Client: The target is a coenzyme Q-binding protein COQ10 START domain-containing protein from Actinomycetota. What is its site like?

Consultant: It combines a helical stretch, part of a sheet and several loops, forming a hydrophobic surface with polar and charged edges.

Client: Here is the target sequence: MAEEAHERIQVTAPPDVCFGIATDFERYPEWANNVRQVKVLTRDEQGRGSTVEFRVAGLGRSVRQVFAYDYVDAPAALSWHLVEGEMLRRLDGRYGFQPSDRADAAEPNCRREATVVTYDLALEFGLPLPGLVKRQVTGLIMGNALKALKQEAERR

And the starting design, a 65-residue minibinder: SIDEVYDAFLRRFLRINEEFEEMKRRAKGKDDEDDFQHLQNFLQAKAFELLIDYREEYERIEKEQ

Computed backbone of the complex, before any changes:
């Protein structure tokens, strides 16, 4: 049975910056703390990563996953699904990048571009796991990914 | 057995959660969001290591059968 989760985060950066970070796969190890390595295996006709291999770190070991990316709704959204993985049997993921506006608290006269980044994820694990464990692991993956994306987008 | 491997994994998973909650309480008292995020990343890494251990033991038992 798939574990499904939906999360969102407000990012004080334009949607195109958030989308750009999410699709700049080879730079993930620079900002996504648990991503050890990324290899773009194939690219589409526009040069965007189409199949991408991720190695996600444990403490001394890593879990290999290969995703296929779907750009049909780019740059407003990005979808992907698992094509090969060591730990998961299935993964369907989607980011949405929805513009928002907010005033800069430090400079009240300044309007700053912001984005609501939505993250929808459906997972199936290849091992028997209790529902509590599935929910917590899924929540950690999503929460850490969104926080890292926010931090990188806001640092730029 | 598979049941014993599952139970050992579950006990270890719950233990790392208890340790993590204690570290969060200490970090929260210091009002440091960067330390909190580092703890979250570390918990994910520990959870992944434990899942890798579980998978390896599960596969070992399957080979023996």
């Amino acid at each position: 049975m798939a574990e499904e989760a939906h999360e969102r985060i407000q990012v004080t950066a334009p949607p195109d910056v958030c989308f750009g970070i999410a699709t700049d796969f080879e730079r993930y190890p620079e900002w996504a703390n648990n991503v050890r390595q990324v290899k773009v295996l194939t690219r589409d006709e526009q040069g965007r990563g189409s199949t991408v291999e991720f190695r996600v770190a444990g403490l001394g070991r890593s879990v290999r996953q290969v995703f296929a990316y779907d750009y049909v709704d780019a740059p407003a959204a990005l979808s992907w699904h698992l094509v090969e993985g060591e730990m998961l049997r299935r993964l369907d993921g989607r980011y949405g990048f929805q513009p928002s506006d907010r005033a800069d608290a430090a400079e009240p006269n300044c309007r700053r571009e912001a984005t609501v980044v939505t993250y929808d994820l459906a997972l199936e694990f290849g091992l028997p796991l209790p529902g509590l464990v599935k929910r917590q692991v899924t929540g950690l993956i999503m929460g850490n990914a969104l926080k890292a994306l926010k931090q990188e987008a806001e640092r730029r | 057995s598979i049941d014993e491997v599952y139970d050992a994994f579950l006990r270890r998973f719950l233990r790392i959660n208890e340790e993590f909650e204690e570290m969060k309480r200490r970090a929260k008292g210091k009002d440091d969001e960067d330390d909190f995020q580092h703890l979250q990343n570390f918990l994910q890494a520990k959870a992944f290591e434990l899942l890798i251990d579980y998978r390896e033991e599960y596969e070992r038992i399957e080979k023996e059968q």

How do they fit together?

Consultant: All structures and outcomes here are computed predictions, plausible but unconfirmed by measurement. The binder's first helix lies against target residues P128 to V137. Its second helix runs from target N144 and K147, past V56 and I141, to R61, M87 and L127. Substitutions always refer to the binder, and each variant is compared with the working design, the best one so far.

Client: What does N17Q/K46Q/E49V/D53N do?

Consultant: Predicted affinity decreases sharply. Binder E49 hydrogen bonds to the target backbone from L59 to R61 and forms a salt bridge with R61, whereas valine only rests against that loop. Binder N53 trades its salt bridge for a hydrogen bond, and Q17 loses the hydrogen bond to target Q136. The combined polar losses probably matter, though none is isolated.

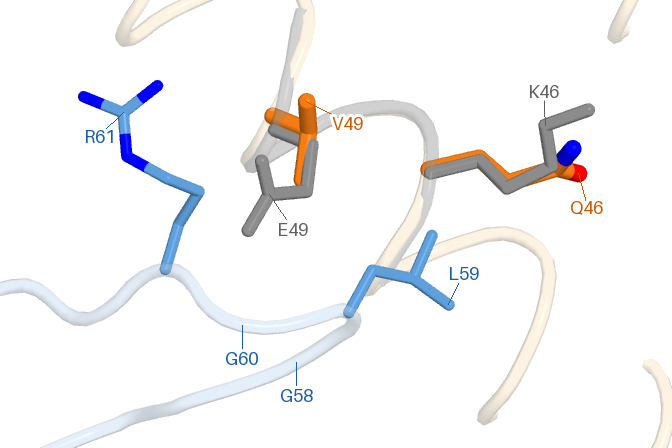
E49V and K46Q beside target G58, L59, G60 and R61, with old side chains gray, new ones orange and target residues blue. These views use one predicted model apiece and draw its polar contacts as dashes; the discussion ignores those that don't recur across predictions.

Client: How about F9I/A45S/R55K?

Consultant: There is a large decrease in predicted affinity, with no reliable placement of the binder. In the working design, F9 covers target L129 and V133, A45 sits against target G58 and L59, and R55 hydrogen bonds to the backbone of target E86. Disturbing any of these could contribute.

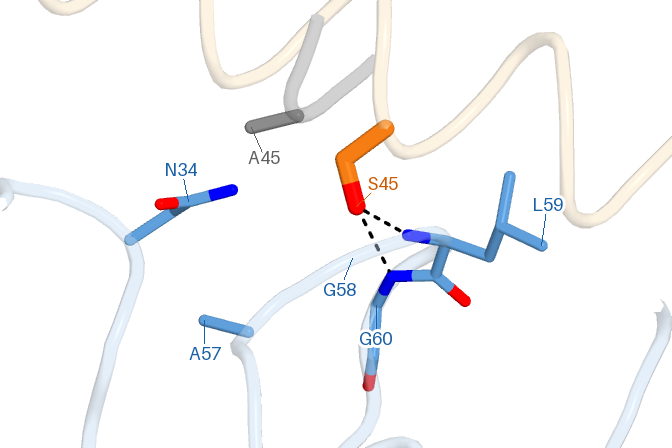
A45S near target N34, A57, G58 and L59.

Client: And L10Y/A45V/F48Y?

Consultant: Predicted affinity stays about the same. Binder Y10 lies more fully against target P130 and V133 than leucine does, and V45 keeps alanine's partners. Binder Y48 still meets target V56 but loses I141. Gains and losses may cancel, and the starting sequence remains the working design.

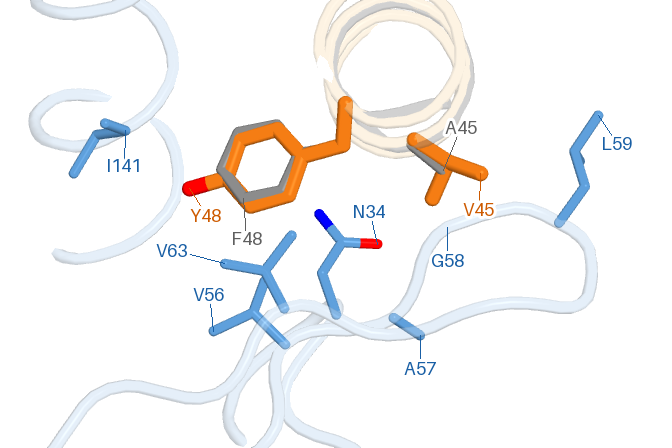
F48Y and A45V with target V56, G58, L59 and I141.

Client: What happens with R25A/L51I?

Consultant: Predicted affinity increases, and both substitutions carry forward. Binder position 25 has no lasting target contact in either form. At 51, isoleucine keeps target M87 and V137 while exchanging L129 for F125, and nearby binder F48 gains contact with M87. The different branching may suit this hydrophobic patch, although alanine could also help by favoring the first helix.

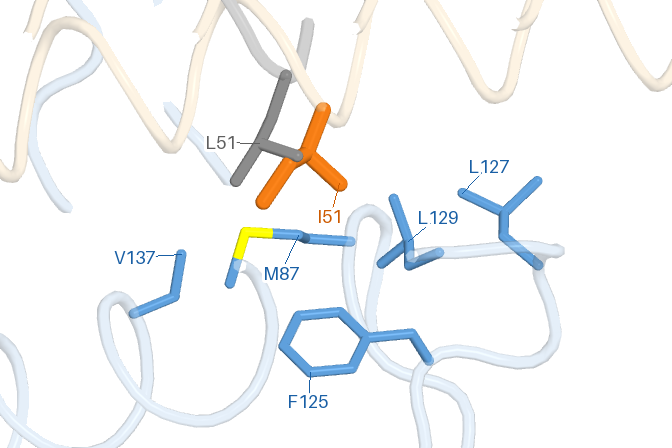
L51I among target M87, F125, L127, L129 and V137.

Client: What about F13Y/Q40N/L43Q?

Consultant: This brings an increase in predicted affinity and becomes the working design. Binder Y13 keeps target V133, gives up V137 and adds a hydrogen bond to Q136, plausible for a ring with a polar tip at a hydrophobic patch's edge. Binder N40 preserves the backbone hydrogen bond with target N144, and Q43 lies against target L140 as leucine does. Their separate effects are unresolved.

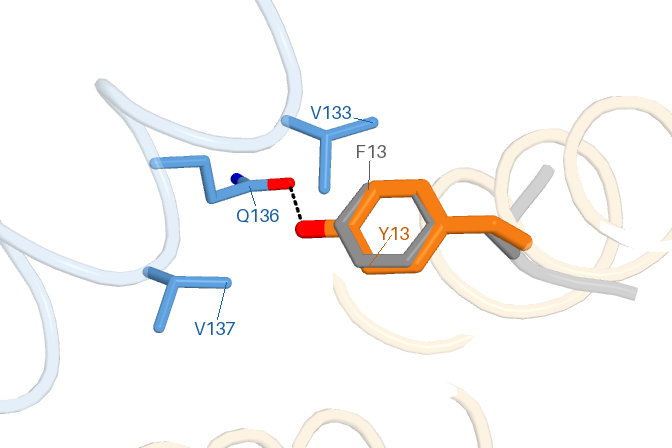
F13Y beside target V133, Q136 and V137.

Client: How does L10F/N17S/Q37F/I61A fare?

Consultant: Predicted affinity increases, so all four join the working design. Binder F10 extends from target P130 to L132 and V133. Binder F37 gives up glutamine's hydrogen bond to target N144 but spreads across N144, K147, A148 and Q151. Binder S17 retains the hydrogen bond to target Q136, while position 61 stays off the interface. Broader coverage by the rings is a reasonable explanation, but the gain belongs to the set.

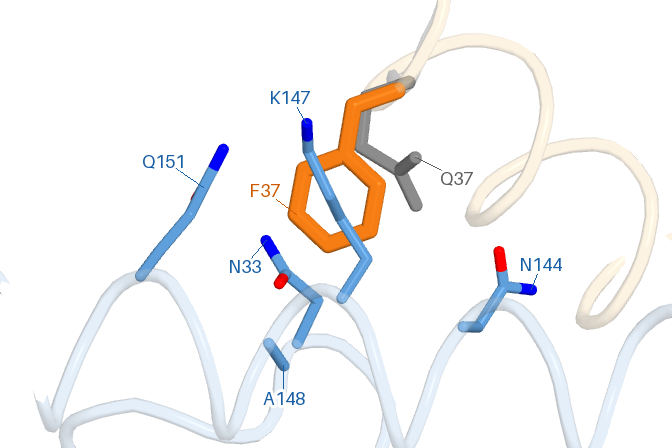
Q37F with target N144, K147, A148 and Q151.

Client: What follows from F10L/Q44R/D53H?

Consultant: A steep decrease in predicted affinity. Binder L10 retreats to target P130 alone, and H53 loses the salt bridge to target R61. Binder R44 touches target N34, L140 and I141 but lacks glutamine's hydrogen bond to N144. Placing a charge beside those hydrophobic residues may add to the cost.

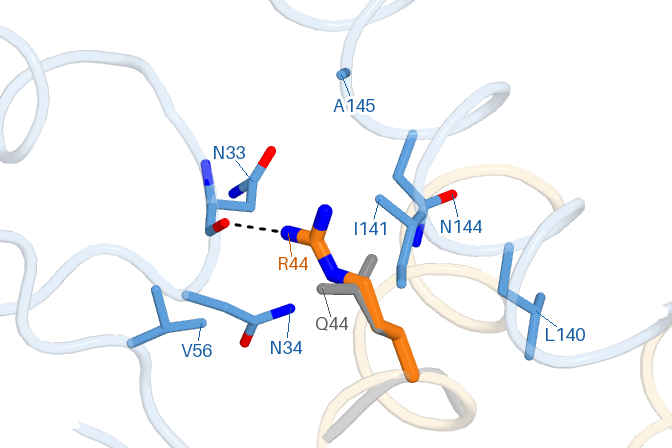
Q44R near target N34, L140, I141 and N144.

Client: And Y13N/K46V/I51N?

Consultant: Predicted affinity decreases greatly, and the bound arrangement becomes uncertain. In the working design, Y13 covers target V133 and Q136, I51 meets target M87 and L129, and K46 only grazes target L59. Small, polar asparagines probably substitute poorly for the ring and the branched hydrocarbon.

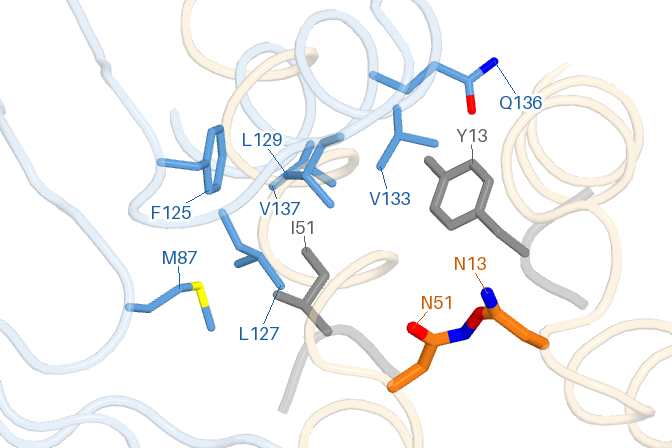
I51N and Y13N laid onto the working design's pose, near target M87, L129, V133 and Q136.

Client: What does Q43M/F48N/I52L/Y54I give?

Consultant: It gives a large decrease in predicted affinity, without a dependable complex to inspect. Binder F48 normally spans target V56, V63, M87 and I141, while Y54 lies along target L127 to L129 and hydrogen bonds to the P128 backbone. Removing both rings plausibly weakens neighboring patches together, though the other substitutions may contribute.

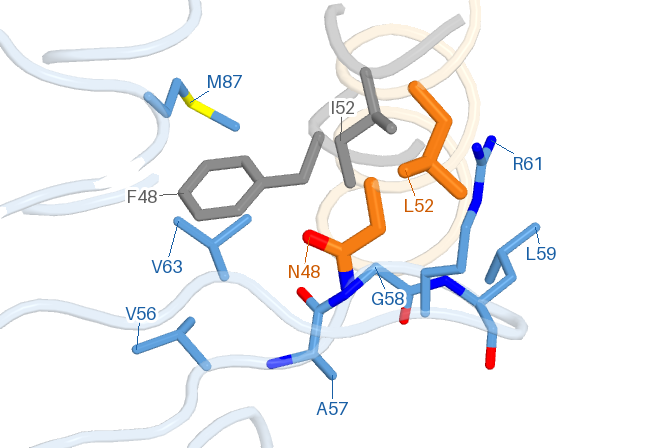
F48N and I52L superimposed on the working design's pose, with target V56, R61, V63 and M87.

Client: How about A45T/F48K/I51M?

Consultant: Predicted affinity decreases markedly, and the binder has no trustworthy position. Lysine would bring a charge into the hydrophobic surroundings of binder F48, which is probably costly. Threonine also adds bulk beside target G58, and methionine changes the shape facing target M87.

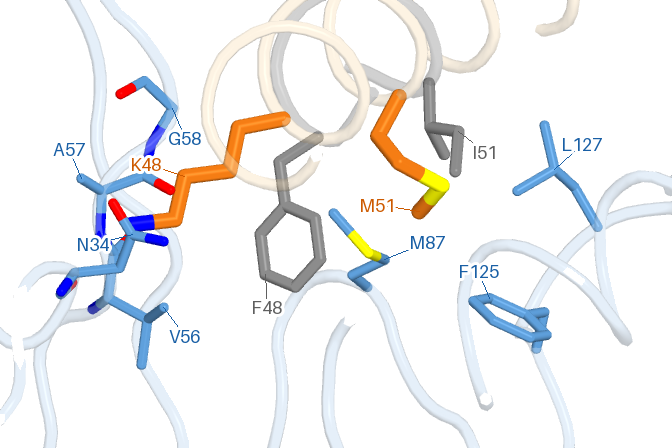
F48K and I51M placed on the working design's pose, near target V56, M87 and F125.

Client: What happens with F37I/E49M/D53E?

Consultant: Predicted affinity is essentially unchanged, so the working design stays. Of the ring's partners, binder I37 keeps only target K147. Binder M49 rests on target G58 and L59 without glutamate's hydrogen bonds, and neither it nor E53 forms a salt bridge with target R61. The contacts do not explain why so much is tolerated, but they caution against calling those bonds essential.

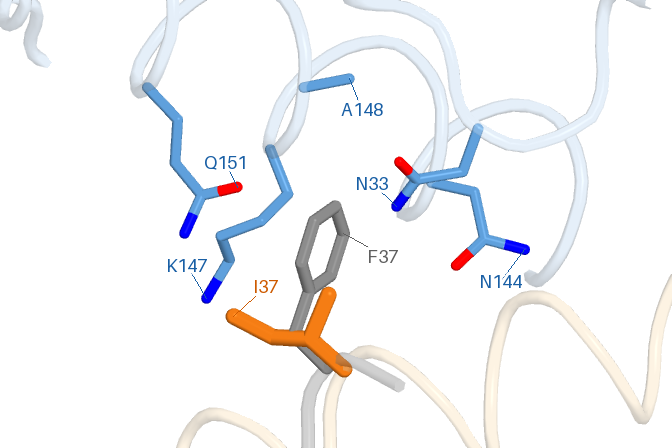
F37I beside target N144, K147, A148 and Q151.

Client: And F9K/A45L?

Consultant: Here predicted affinity decreases substantially. Binder F9 covers target L129, P130 and V133, whereas lysine makes no stable contact, and binder Y6 also loses its hold on that loop. Binder L45 reaches target N34 and L59 as well as G58. The loss of hydrophobic packing along the first helix seems the likelier cause, although leucine's bulk could shift the fit.

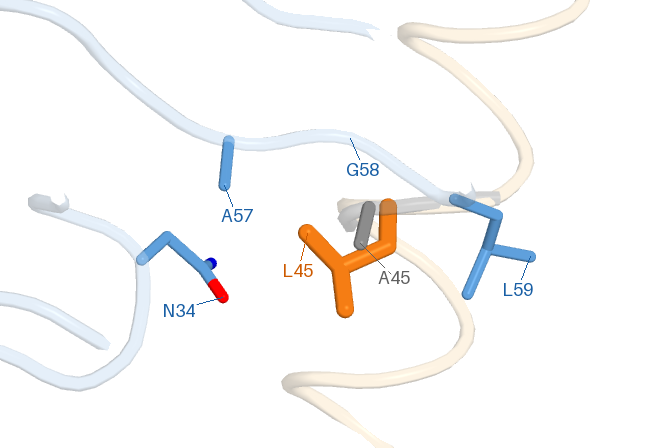
A45L with target N34, A57, G58 and L59.

Client: What about Y6I/F42Y/Q44Y/Y58M?

Consultant: The decrease in predicted affinity is large. Binder I6 only brushes target P128, where tyrosine covers P128 to P130. Binder Y44 touches more of the target than glutamine but loses the hydrogen bond to N144, and binder F37 and N40 lose their links to that residue too. The ring may displace its neighbors. Binder positions 42 and 58 keep their partners.

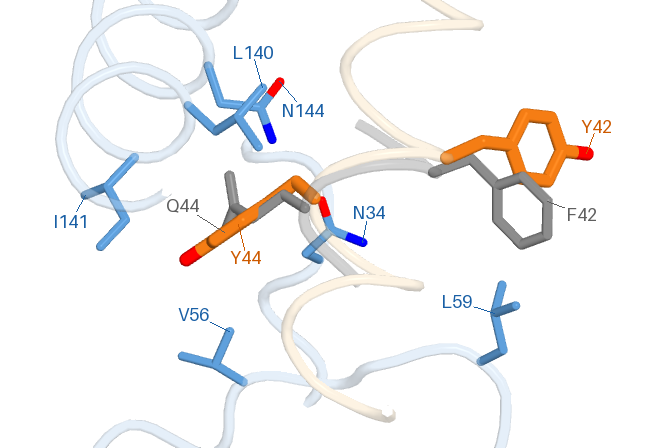
Q44Y and F42Y near target N34, L59, I141 and N144.

Client: How does F10H/I52T/E56L compare?

Consultant: Predicted affinity holds roughly level, and nothing carries forward. Binder H10 keeps only target P130, T52 draws away from target R61 and V63, and L56 loses the salt bridge to R61. New contacts from binder Y13 to target V137, and from binder A45 to target A57 and L59, may compensate.

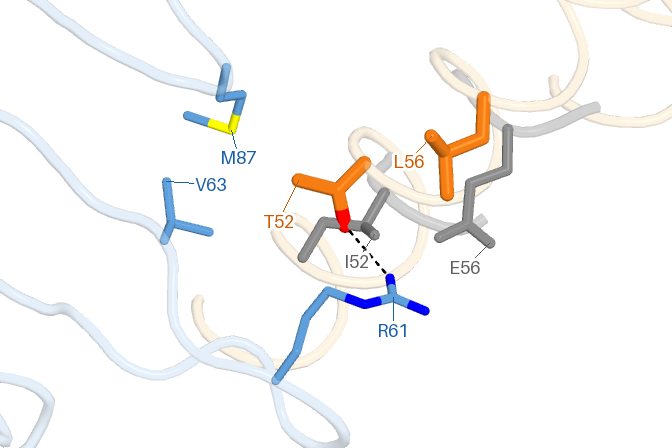
I52T and E56L beside target R61, V63 and M87.

Client: What does N40Q/F48R do?

Consultant: Predicted affinity decreases drastically, leaving no credible docking arrangement. Glutamine at binder position 40 already makes the backbone hydrogen bond with target N144 in the starting design. Suspicion therefore falls on arginine, which, like lysine, would direct a charge toward target V56, V63, M87 and I141.

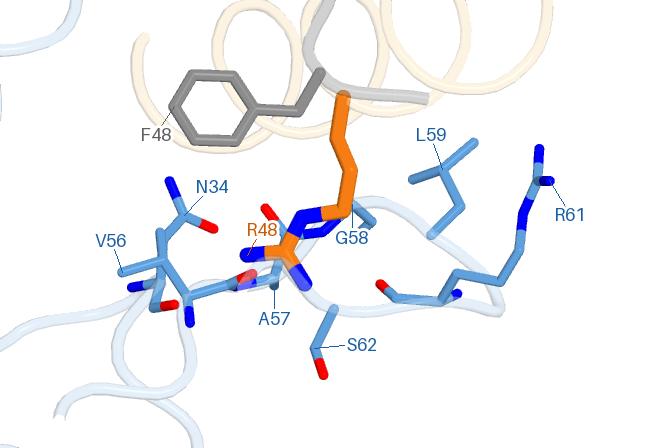
F48R overlaid on the working design's pose, near target V56, A57, G58 and R61.

Client: And Y13F/F42Y/Y58W?

Consultant: There is little change in predicted affinity, and the working design stands. Binder F13 loses the hydrogen bond to target Q136 but gains V137, Y42 stays on target L59, and W58 adds target L127 to P128. These aromatic exchanges seem tolerated, suggesting that the hydroxyl of binder Y13 is dispensable.

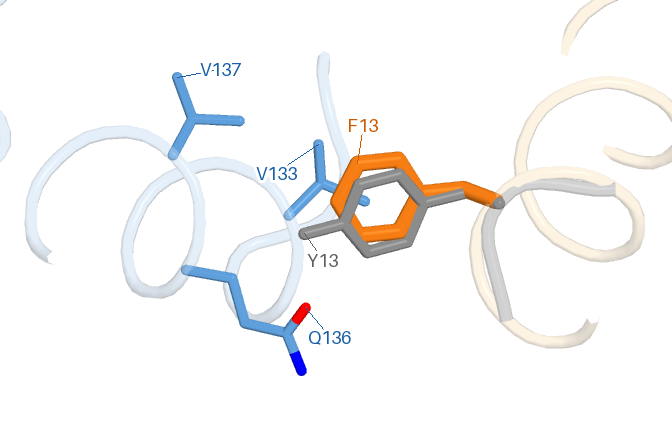
Y13F with target V133, Q136 and V137.

Client: What comes of Y6F/E49R/Y54K/Y58I?

Consultant: Predicted affinity decreases severely, and no convincing complex emerges. All three binder tyrosines normally contact the loop around target P128, and lysine is unlikely to reproduce the broad packing of Y54. Binder R49 would also face target R61 with a like charge. Lost packing and repulsion are both plausible causes.

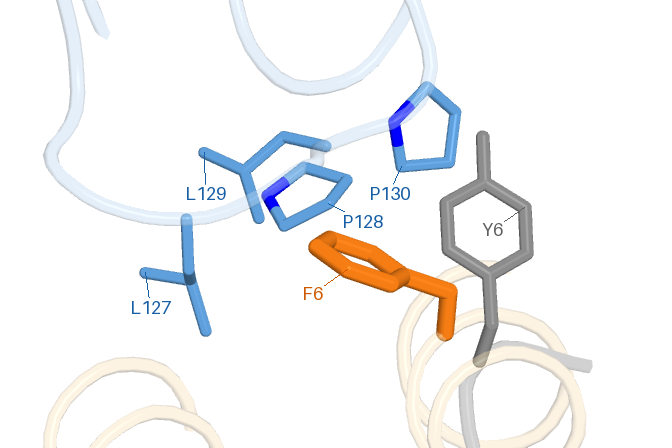
Y6F laid onto the working design's pose, beside target L127, P128, L129 and P130.

Client: How about K46W/F48T?

Consultant: Predicted affinity remains about the same, so neither is kept. Binder T48 leaves the ring's hydrophobic partners and touches target G58. Meanwhile, binder W46 settles against target L59, which lysine only skims, and binder Q44 and E49 gain hydrogen bonds to target N34 and the R61 backbone, respectively. These may offset the loss, so a ring at 48 is not always required.

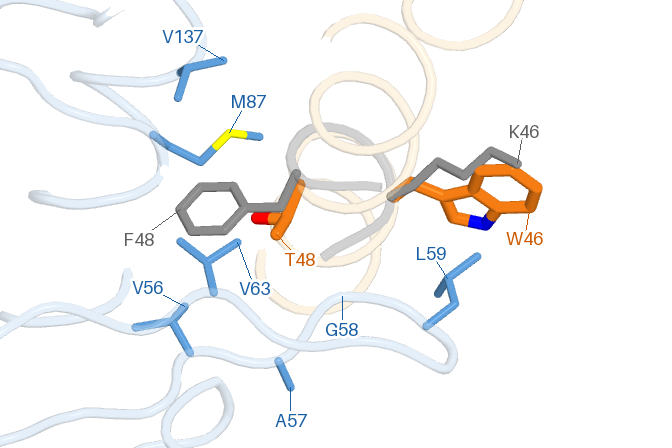
F48T and K46W with target V56, G58, L59, V63 and M87.

Client: Which design is best overall?

Consultant: The one carrying L10F/F13Y/N17S/R25A/Q37F/Q40N/L43Q/L51I/I61A. Its predicted affinity increases greatly over the start, and its interface is modelled with confidence.

Its sequence is: SIDEVYDAFFRRYLRISEEFEEMKARAKGKDDEDDFFHLNNFQQAKAFELIIDYREEYERAEKEQ

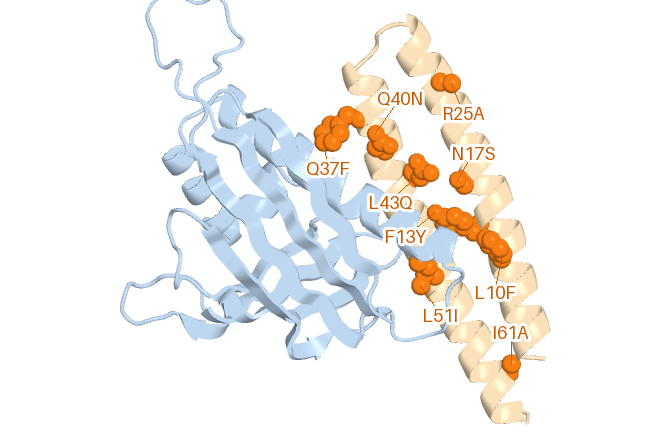
The whole final complex, with the target pale blue, the binder pale orange and side chains that differ from the start as orange spheres.

Client: What does this target want from a binder?

Consultant: The predictions favor broad hydrophobic coverage of target L127 to V133, supplied by aromatic side chains at binder positions 6, 9, 13 and 54. They also favor isoleucine at binder 51 against target M87, and phenylalanine at 48 over target V56 and I141, although tyrosine or threonine there is tolerated alongside other substitutions. Phenylalanines at binder 10 and 37 belong to an improving set, but each can be replaced.

Around that core, the predictions favor glutamine at binder 44 to hydrogen bond with target N144, and a compact alanine or valine at 45 beside target G58. Acidic residues at binder 49, 53 and 56 complement target R61, though no single salt bridge appears indispensable. They argue against positive charges at binder 9, 44, 48, 49 and 54, asparagine at 13, 48 and 51, and a bulky ring at 44. Since these substitutions all arrive in groups, each positional preference remains an inference.